# Nanobody mutations against a DUF424 domain-containing protein

The target, a DUF424 domain-containing protein from Nanoarchaeota: MIFLKKIESKDGLILILCDKDLYGKEFSEGEVVISINDFYIGEEVNEVEPSILEEAIMINAIGKEAIDILIKNSILKDDDIGEIRYVKGVPYIFIVKDEV

The starting nanobody, numbered sequentially: QVQLQESGGGLVQAGGSLRLSCAASGGTDSLLAMAWFRQAPGKAREFAAGINVQLLIKDYEDSVKGRFTISRDNAKNTMYLQMNSLKPEDTAVYYCAAKLISSKNTDPRDQADYYWGKGTQVTVSS

Folding the sequences together gives this model.
């Protein structure tokens, strides 16, 4: 179960995917701090339509389930796995699409 | 063209506090990251604190973590730096910086692709 938040911007569709179980938690490691507050609340889903994943100009994901959805839908490819970052074992990534 | 306006700098005694503000305006709606950099006399401009505006992920230079807090208000066009427990070595010109989503540069520490403010002087006396 994740939160899916859709943001319509001047530049196009921006998606934020966040594991529901992370809500209300704060992670800090080294110089980085992440606080999962009400900003991350969106539609509760287990899957994301491939068409909106392909449409989005930027996809932001935090949590294992959110990342797994991107892998399952081929949004993250083998070359991209190294771009996943971690804070206290929680994975996150920012994807800005080139073709837009 | 993005325009950045810093305010809140000044002279303060060691141990004191200041709050810096940065207002962003002009030609863009979609920011990727905002940051504060600082440049002490005779030194290179260096990262102090940054925020990825899409996931609200905050990043702090090690010497300021725990003392400085970066934030944005709900309007999304203004960033703040709360600076507590100030030390003489925090004396520098503090520059507001912002990156657009089109830069595709997600690292707030990377100086590439930033638009820059003119800076505000912070002086911490002993």
């Amino acid at each position: 179960m994740i939160f899916l938040k859709k943001i319509e911007s001047k530049d196009g569709l921006i998606l934020i995917l966040c594991d529901k179980d992370l809500y209300g938690k704060e992670f800090s490691e080294g110089e980085v701090v992440i606080s999962i507050n009400d900003f991350y609340i969106g539609e509760e889903v287990n899957e994301v339509e491939p068409s909106i994943l392909e449409e989005a100009i930027m996809i932001n994901a935090i949590g294992k389930e959110a990342i797994d959805i991107l892998i399952k839908n081929s949004i993250l490819k083998d070359d991209d796995i190294g771009e996943i970052r971690y804070v206290k074992g929680v994975p996150y990534i920012f994807i800005v699409k080139d073709e837009v | 063209q993005v325009q950045l306006q810093e305010s809140g700098g000044g002279l303060v005694q060691a141990g004191g506090s200041l709050r810096l503000s940065c207002a962003a305006s002009g030609g863009t709606d979609s920011l990727l990251a905002m940051a504060w950099f600082r440049q002490a006399p005779g030194k290179a401009r260096e990262f102090a604190a940054g925020i990825n505006v899409q996931l609200l992920i905050k990043d702090y230079e090690d010497s300021v973590k725990g003392r400085f807090t970066i934030s944005r208000d709900n309007a999304k066009n203004t960033m703040y730096l709360q600076m507590n427990s100030l030390k003489p070595e925090d004396t520098a010109v503090y520059y507001c910086a912002a990156k657009l989503i089109s830069s595709k540069n997600t690292d707030p520490r990377d100086q590439a692709d930033y638009y820059w403010g003119k800076g505000t002087q912070v002086t911490v006396s002993s």

All structures, and every verdict on whether a change helped, hurt or preserved binding, were computed rather than measured.

Trial 1. The starting nanobody received Ser30Gln and Leu32Phe in CDR1 and Asp59Asn in CDR2. Ser30 had hydrogen-bonded to the target's Asp11, Leu32 lay against its Met58, and Asp59 sat near its Glu31. Predicted affinity rose, and this design became the current lead. Gln30 kept the hydrogen bond and added packing, Phe32 reached the target's Phe94 as well as Met58, and Asn59 made little contact. Broader hydrophobic coverage and the removal of a repulsion between acids may both have helped.

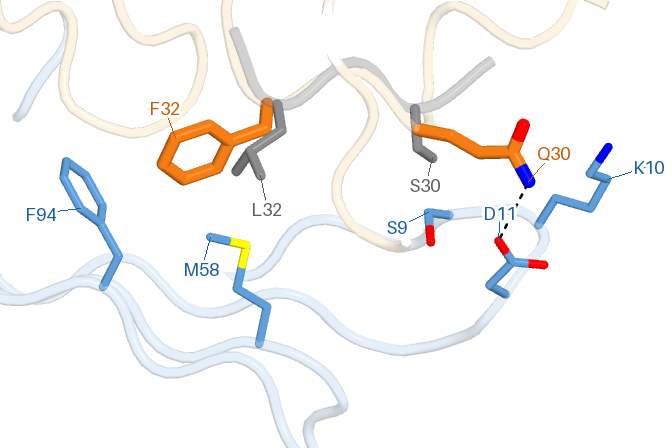
Ser30Gln and Leu32Phe near target Asp11, Met58 and Phe94, with old side chains gray, new ones orange and target residues blue. The close-ups each come from a single predicted structure, whose polar contacts are dashed; the description keeps to bonds found in a majority of the models.

Trial 2. Asp29Asn, Gln54Tyr and Ile57Asp changed residues that touched, respectively, the target's Ser9 and Lys10, its Met58 and Asn60, and its Ile34 and Tyr92. The modelled interaction became much weaker. Asn29 lost a hydrogen bond to the Lys10 backbone, Tyr54 traded Asn60 for target Ile7 and Ile14, and Asp57 kept only Ile34. Placing a charge against that hydrophobic strand residue was probably costly.

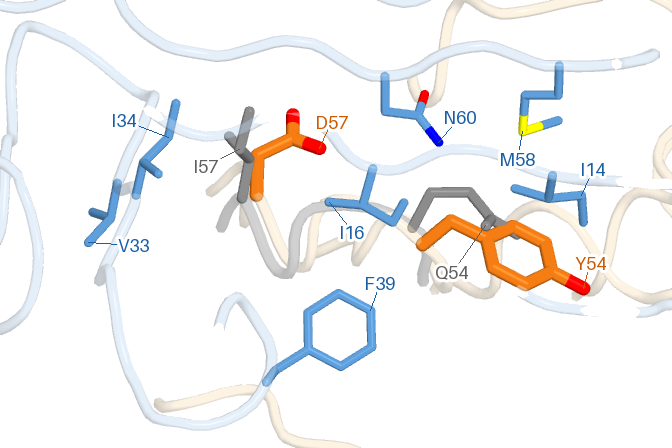
Gln54Tyr and Ile57Asp with target Ile14, Ile34, Met58 and Asn60.

Trial 3. Asp29Leu and Phe32Leu were combined with Thr106Tyr in CDR3. Asp29 had bonded to the target's Lys10 backbone, Phe32 covered its Met58 and Phe94, and Thr106 hydrogen-bonded to its Arg85 while resting on Phe94. The set was predicted to be strongly deleterious. Leu29 found no stable partner, Leu32 retained only Met58, and Tyr106 lay on Phe94 and Val96 without bonding to Arg85. The extra packing apparently could not repay these losses.

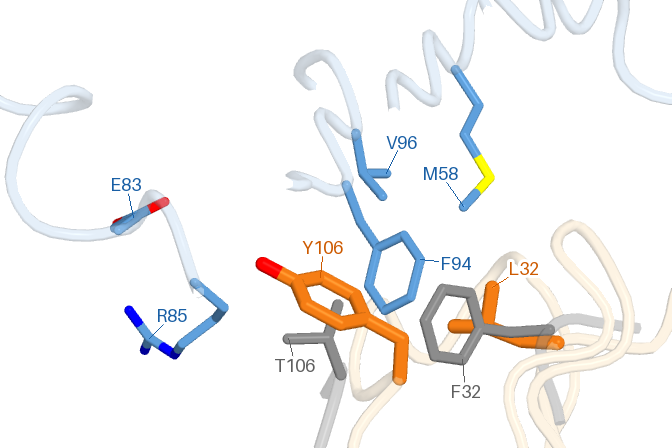
Thr106Tyr and Phe32Leu with target Met58, Arg85, Phe94 and Val96.

Trial 4. The mutations were Leu56Met, Lys58Leu and Lys104Tyr. Leu56 had touched the target's Phe39, Lys58 paired backbones with its Val33, and Lys104 contacted its Val96 and formed a salt bridge with Asp98. Predicted affinity fell. Met56 still met Phe39, and Leu58 preserved the backbone bond, which needs no particular side chain. Tyr104 leaned on Val96 and Asp98 but could not form the salt bridge, one possible cause of the decline.

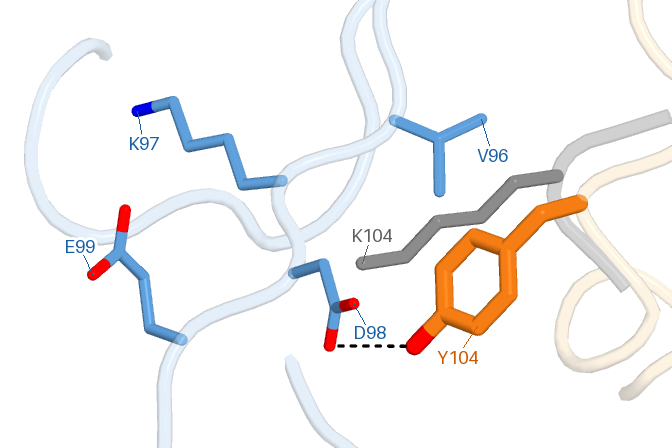
Lys104Tyr beside target Val96 and Asp98.

Trial 5. Asp29Leu, Thr106Asp and Arg109Leu replaced a hydrogen-bond partner of the target's Lys10, another of its Arg85, and a salt-bridge partner of its Glu31. By the model, this nanobody was far less likely to bind. Its placement was too uncertain to read contacts from. Leucine can form neither polar side-chain link, so two separate anchors may have failed together.

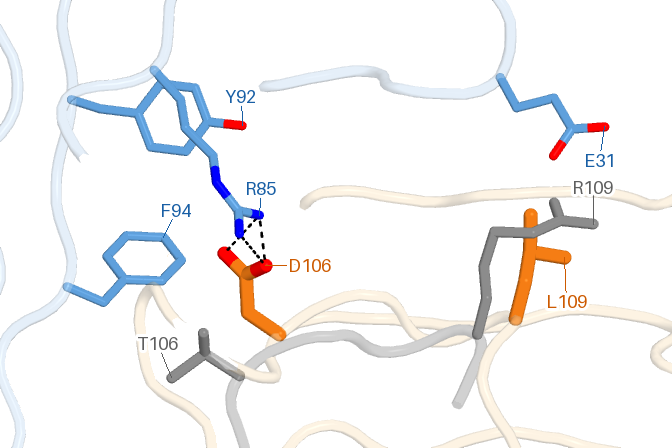
Thr106Asp and Arg109Leu with target Glu31, Arg85 and Phe94.

Trial 6. Gln30Arg came with Leu56Gly and Ile57Val. Gln30 had hydrogen-bonded to the target's Asp11, Leu56 rested on its Phe39, and Ile57 on its Ile34 and Tyr92. The combination was predicted to be beneficial and became the current lead. Arg30 formed a salt bridge with Asp11, though close to the positive Lys10. Gly56 made a backbone hydrogen bond to target Tyr40, Val57 added Phe94, and the nanobody's Leu55 gained packing on Tyr40 and Tyr92. Smaller side chains may have let CDR2 settle more closely.

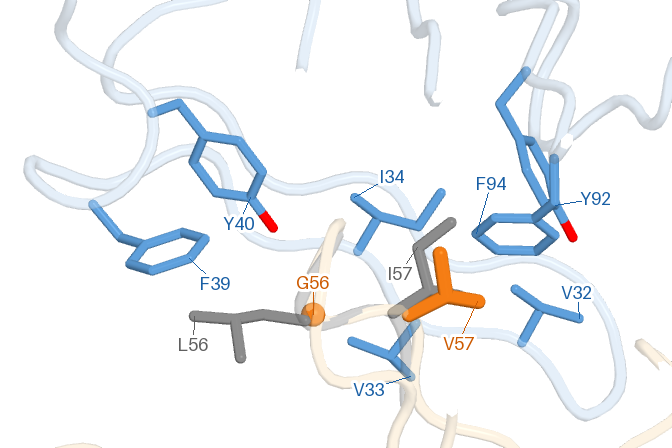
Ile57Val and Leu56Gly with target Ile34, Phe39, Tyr40, Tyr92 and Phe94.

Trial 7. Phe32Leu, Lys104Arg and Arg109Lys each preserved the residue's general character. Phe32 had spanned the target's Met58 and Phe94, Lys104 now touched only its Val96, and Arg109 paired with its Glu31. These mutations were expected to reduce affinity sharply. Arg104 gained a salt bridge to target Asp98 and Lys109 kept the one to Glu31, but Leu32 fell short of Phe94. As in trial 3, losing the ring was a plausible culprit.

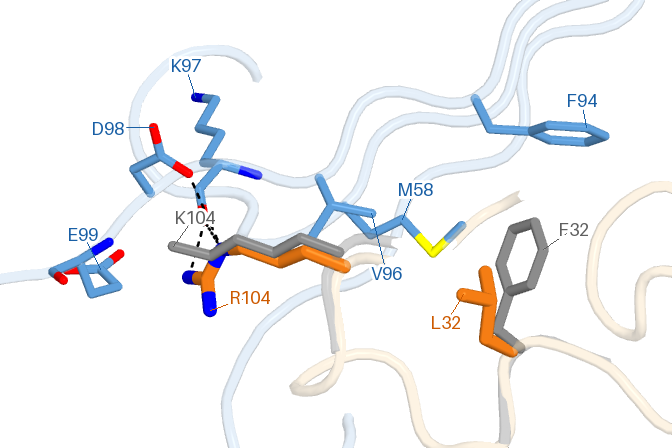
Lys104Arg and Phe32Leu with target Met58, Phe94, Val96 and Asp98.

Trial 8. Arg30Tyr, Asn52Ser and Leu55Asn were tested together. Arg30 had paired with the target's Asp11 and Asn52 touched its Phe94, while Leu55 nestled among its Tyr40, Asn60, Ile62, Tyr92 and Phe94. Predicted affinity dropped steeply, and the model could not place the nanobody reliably. A polar asparagine would probably suit Leu55's largely hydrophobic pocket poorly, although no contacts could confirm this.

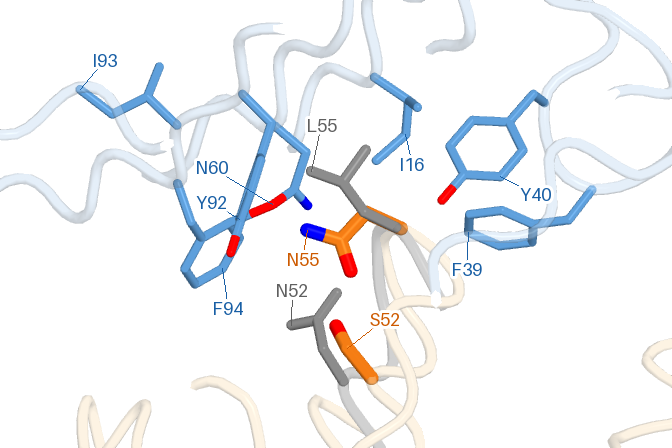
Leu55Asn and Asn52Ser with target Tyr40, Asn60, Tyr92 and Phe94.

Trial 9. Arg30Gln, Gly56Met and Arg109Lys altered the residues bonded to the target's Asp11, Tyr40 and Glu31, respectively. The modelled interaction got stronger, making this the current lead. Gln30 hydrogen-bonded to Asp11 without putting a positive charge beside Lys10, Met56 restored packing on target Phe39, and Lys109 held its salt bridge. Relief of the repulsion may have contributed. Met56 and Lys109 had each appeared in an unfavorable set, showing how little a group's result says about one member.

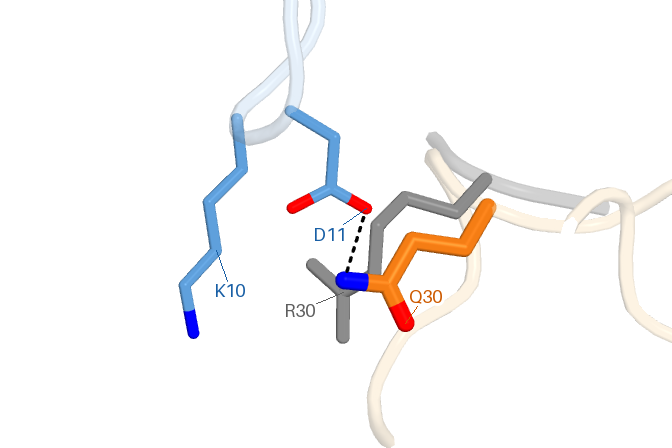
Arg30Gln beside target Lys10 and Asp11.

Trial 10. CDR2 received Val53Ile, Leu55Phe and Asn59Tyr. Val53 had only grazed the target's Phe39, and Asn59 its Glu31 and Val32, whereas Leu55 lay against its Asn60, Ala61, Tyr92 and Phe94. The changes were predicted to be highly deleterious. Ile53 remained peripheral, Tyr59 met Val32, and Phe55 reached target Ile16 and Ile62 but left Tyr92. Meanwhile the nanobody's Phe32 lost Phe94, and its Gln54 lost Ile16 and Asn60, suggesting that the bulkier ring displaced its neighbors.

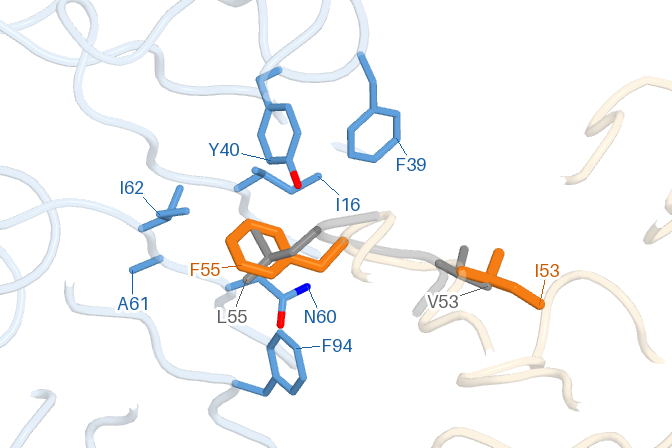
Leu55Phe and Val53Ile with target Ile16, Phe39, Asn60, Ile62 and Phe94.

Trial 11. This trial combined Asn52Lys, Asn59Tyr and Thr106Tyr. Asn52 and Thr106 had both touched the target's Phe94, Thr106 also bonded to its Arg85, and Asn59 only skimmed the surface. The model judged binding much less likely and gave no dependable arrangement of the complex. Two larger side chains may have crowded Phe94, but this remains conjecture.

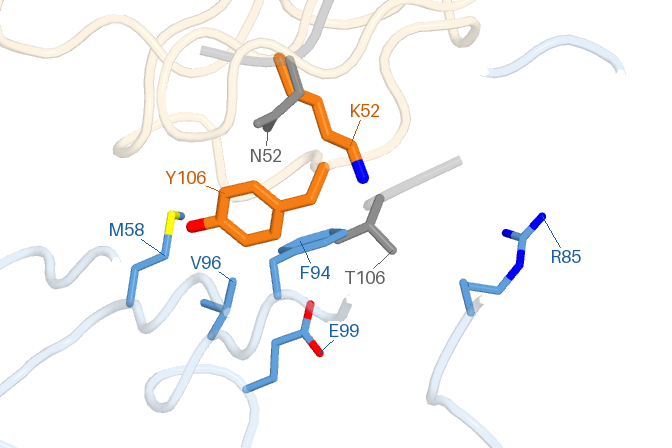
Thr106Tyr and Asn52Lys with target Arg85, Phe94 and Val96.

Trial 12. Asp29Glu, Phe32Pro and Ile101Ala replaced a hydrogen-bond partner of the target's Lys10 and two residues covering its Met58. Phe32 had also reached target Phe94, and Ile101 target Val96. A large fall in affinity was predicted. Glu29 lost the bond despite keeping its charge, Pro32 had no persistent contact, and Ala101 only brushed Asp11 and Met58. Uncovering the hydrophobic patch around Met58 probably hurt.

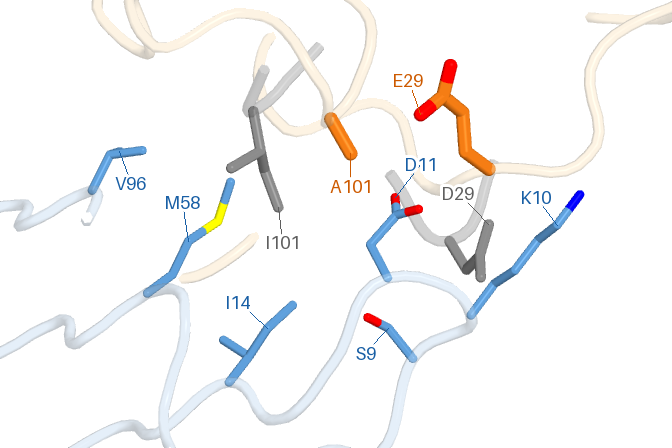
Ile101Ala and Asp29Glu with target Lys10, Asp11, Met58 and Val96.

Trial 13. Next came Met56Arg, Val57Leu and Thr106Gln. Met56 had rested on the target's Phe39, Val57 on its Ile34, Tyr92 and Phe94, and Thr106 bonded to its Arg85. The modelled interaction weakened greatly. Arg56 left Phe39, Leu57 kept only Tyr92, and Gln106 touched Phe94 and Val96 without bonding to Arg85. Leucine is hydrophobic like valine and isoleucine, but it branches farther from the backbone and may have fitted position 57 less well.

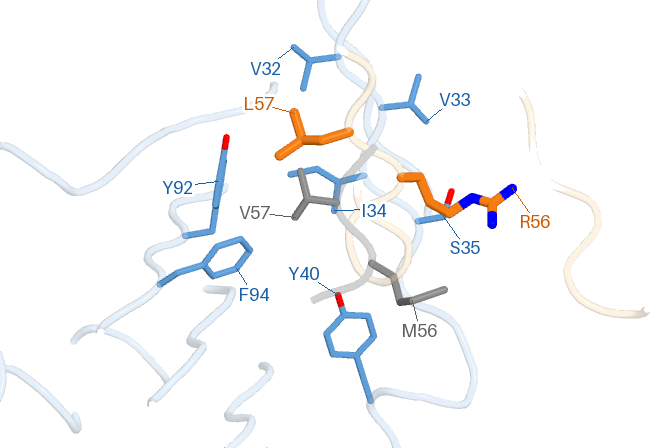
Val57Leu and Met56Arg with target Val33, Ile34, Tyr92 and Phe94.

Trial 14. Met56Ile, Asn59Arg and Lys104Tyr changed the residue on the target's Phe39, one at the fringe of its Glu31 and Val32, and one against its Val96. Together they were expected to reduce affinity severely. No trustworthy binding position emerged, leaving the cause unexplained, though Tyr104 had also featured in trial 4's decline.

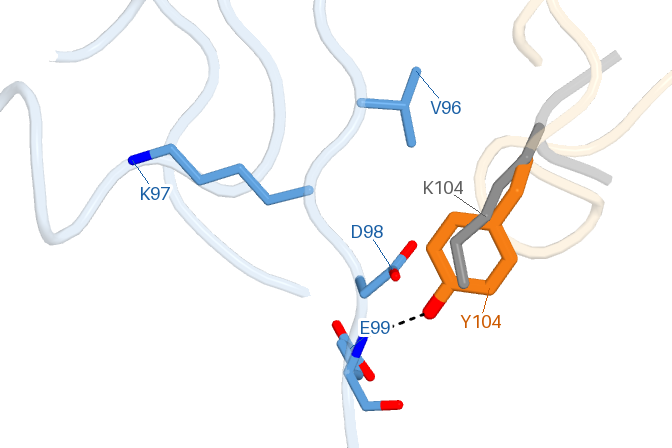
Lys104Tyr with target Val96, Lys97, Asp98 and Glu99.

Trial 15. Val53Leu accompanied Thr106Asp and Pro108Glu. Val53 had scarcely met the target's Phe39, or Pro108 its Arg85, while Thr106 contacted both Arg85 and Phe94. Predicted affinity fell a long way. Leu53 stayed marginal, and both new acids formed salt bridges with Arg85. However, positions 106 and 57 lost Phe94, and the nanobody's Asp29 lost its bond to Lys10. Exposed salt bridges often gain little over bonding to water, and these seemingly could not offset the losses.

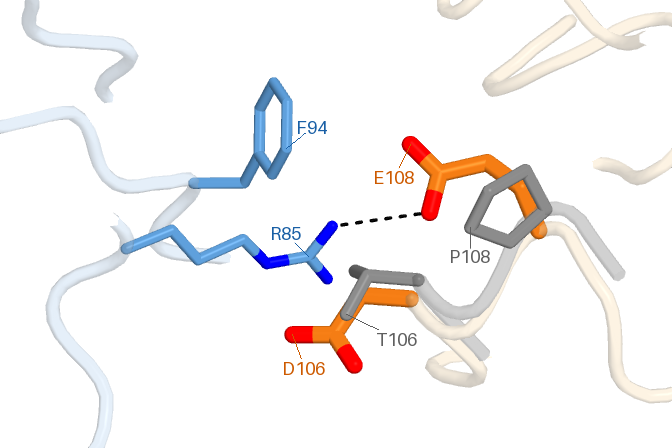
Thr106Asp and Pro108Glu with target Arg85 and Phe94.

Trial 16. The mutations were Asn52Ile, Lys58Leu and Ile101Phe. Asn52 had touched the target's Phe94, Lys58 paired with its Val33, and Ile101 lay on its Met58 and Val96. By the model, binding became far less likely. Ile52 and Leu58 preserved the old contacts, while Phe101 left Val96 and reached the target's Asp11, Ile14 and Ile57. The nanobody's Gln54 lost target Ile16 and Asn60, so the larger ring may have shifted the fit.

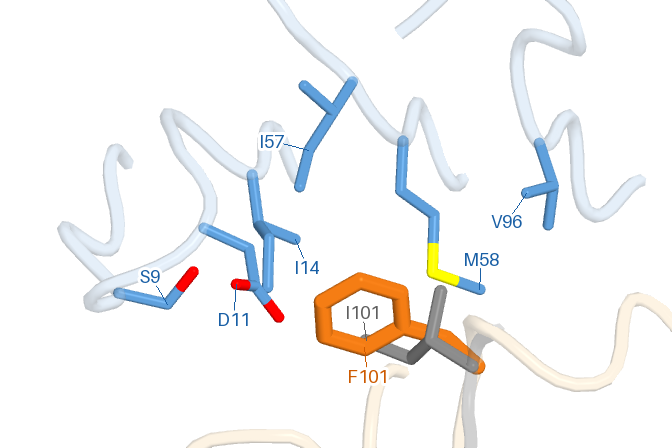
Ile101Phe with target Asp11, Ile14, Ile57, Met58 and Val96.

The best design came from trial 9 and carried Ser30Gln, Leu32Phe, Leu56Met, Ile57Val, Asp59Asn and Arg109Lys. Its predicted affinity was far higher than the starting nanobody's, and its interface was modelled with confidence.

Its sequence: QVQLQESGGGLVQAGGSLRLSCAASGGTDQLFAMAWFRQAPGKAREFAAGINVQLMVKNYEDSVKGRFTISRDNAKNTMYLQMNSLKPEDTAVYYCAAKLISSKNTDPKDQADYYWGKGTQVTVSS

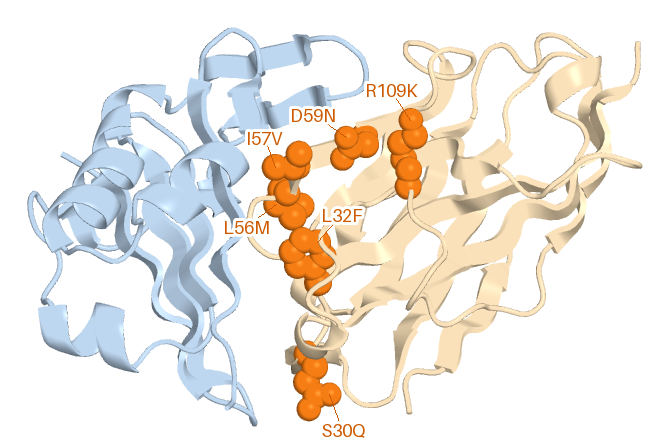
The final complex, with the target pale blue, the nanobody pale orange and side chains that differ from the start as orange spheres.

No mutation was tested alone, so the advice rests on patterns. The predictions favor closely fitted hydrophobic side chains over the target's Met58, Tyr92 and Phe94. On the nanobody, that means phenylalanine at 32, leucine at 55, valine at 57 and isoleucine at 101, with Asn52 and Gln54 alongside. Position 56 accepted either glycine or a methionine resting on target Phe39. The backbones of nanobody Lys58 and Tyr60 pair with target Val33 and Glu31.

Around this core, the predictions favor Asp29 and Gln30 bonding to the target's Lys10 and Asp11, a neutral Asn59 and a positive residue at 109 near its Glu31, and Lys104 against its Val96. Thr106 serves both target Arg85 and Phe94, and every set that replaced it or Asp29 fared much worse. The models argue against charge at 57, a smaller residue at 32, aromatic rings at 55, 101 or 106, and new salt bridges that cost packing on Phe94.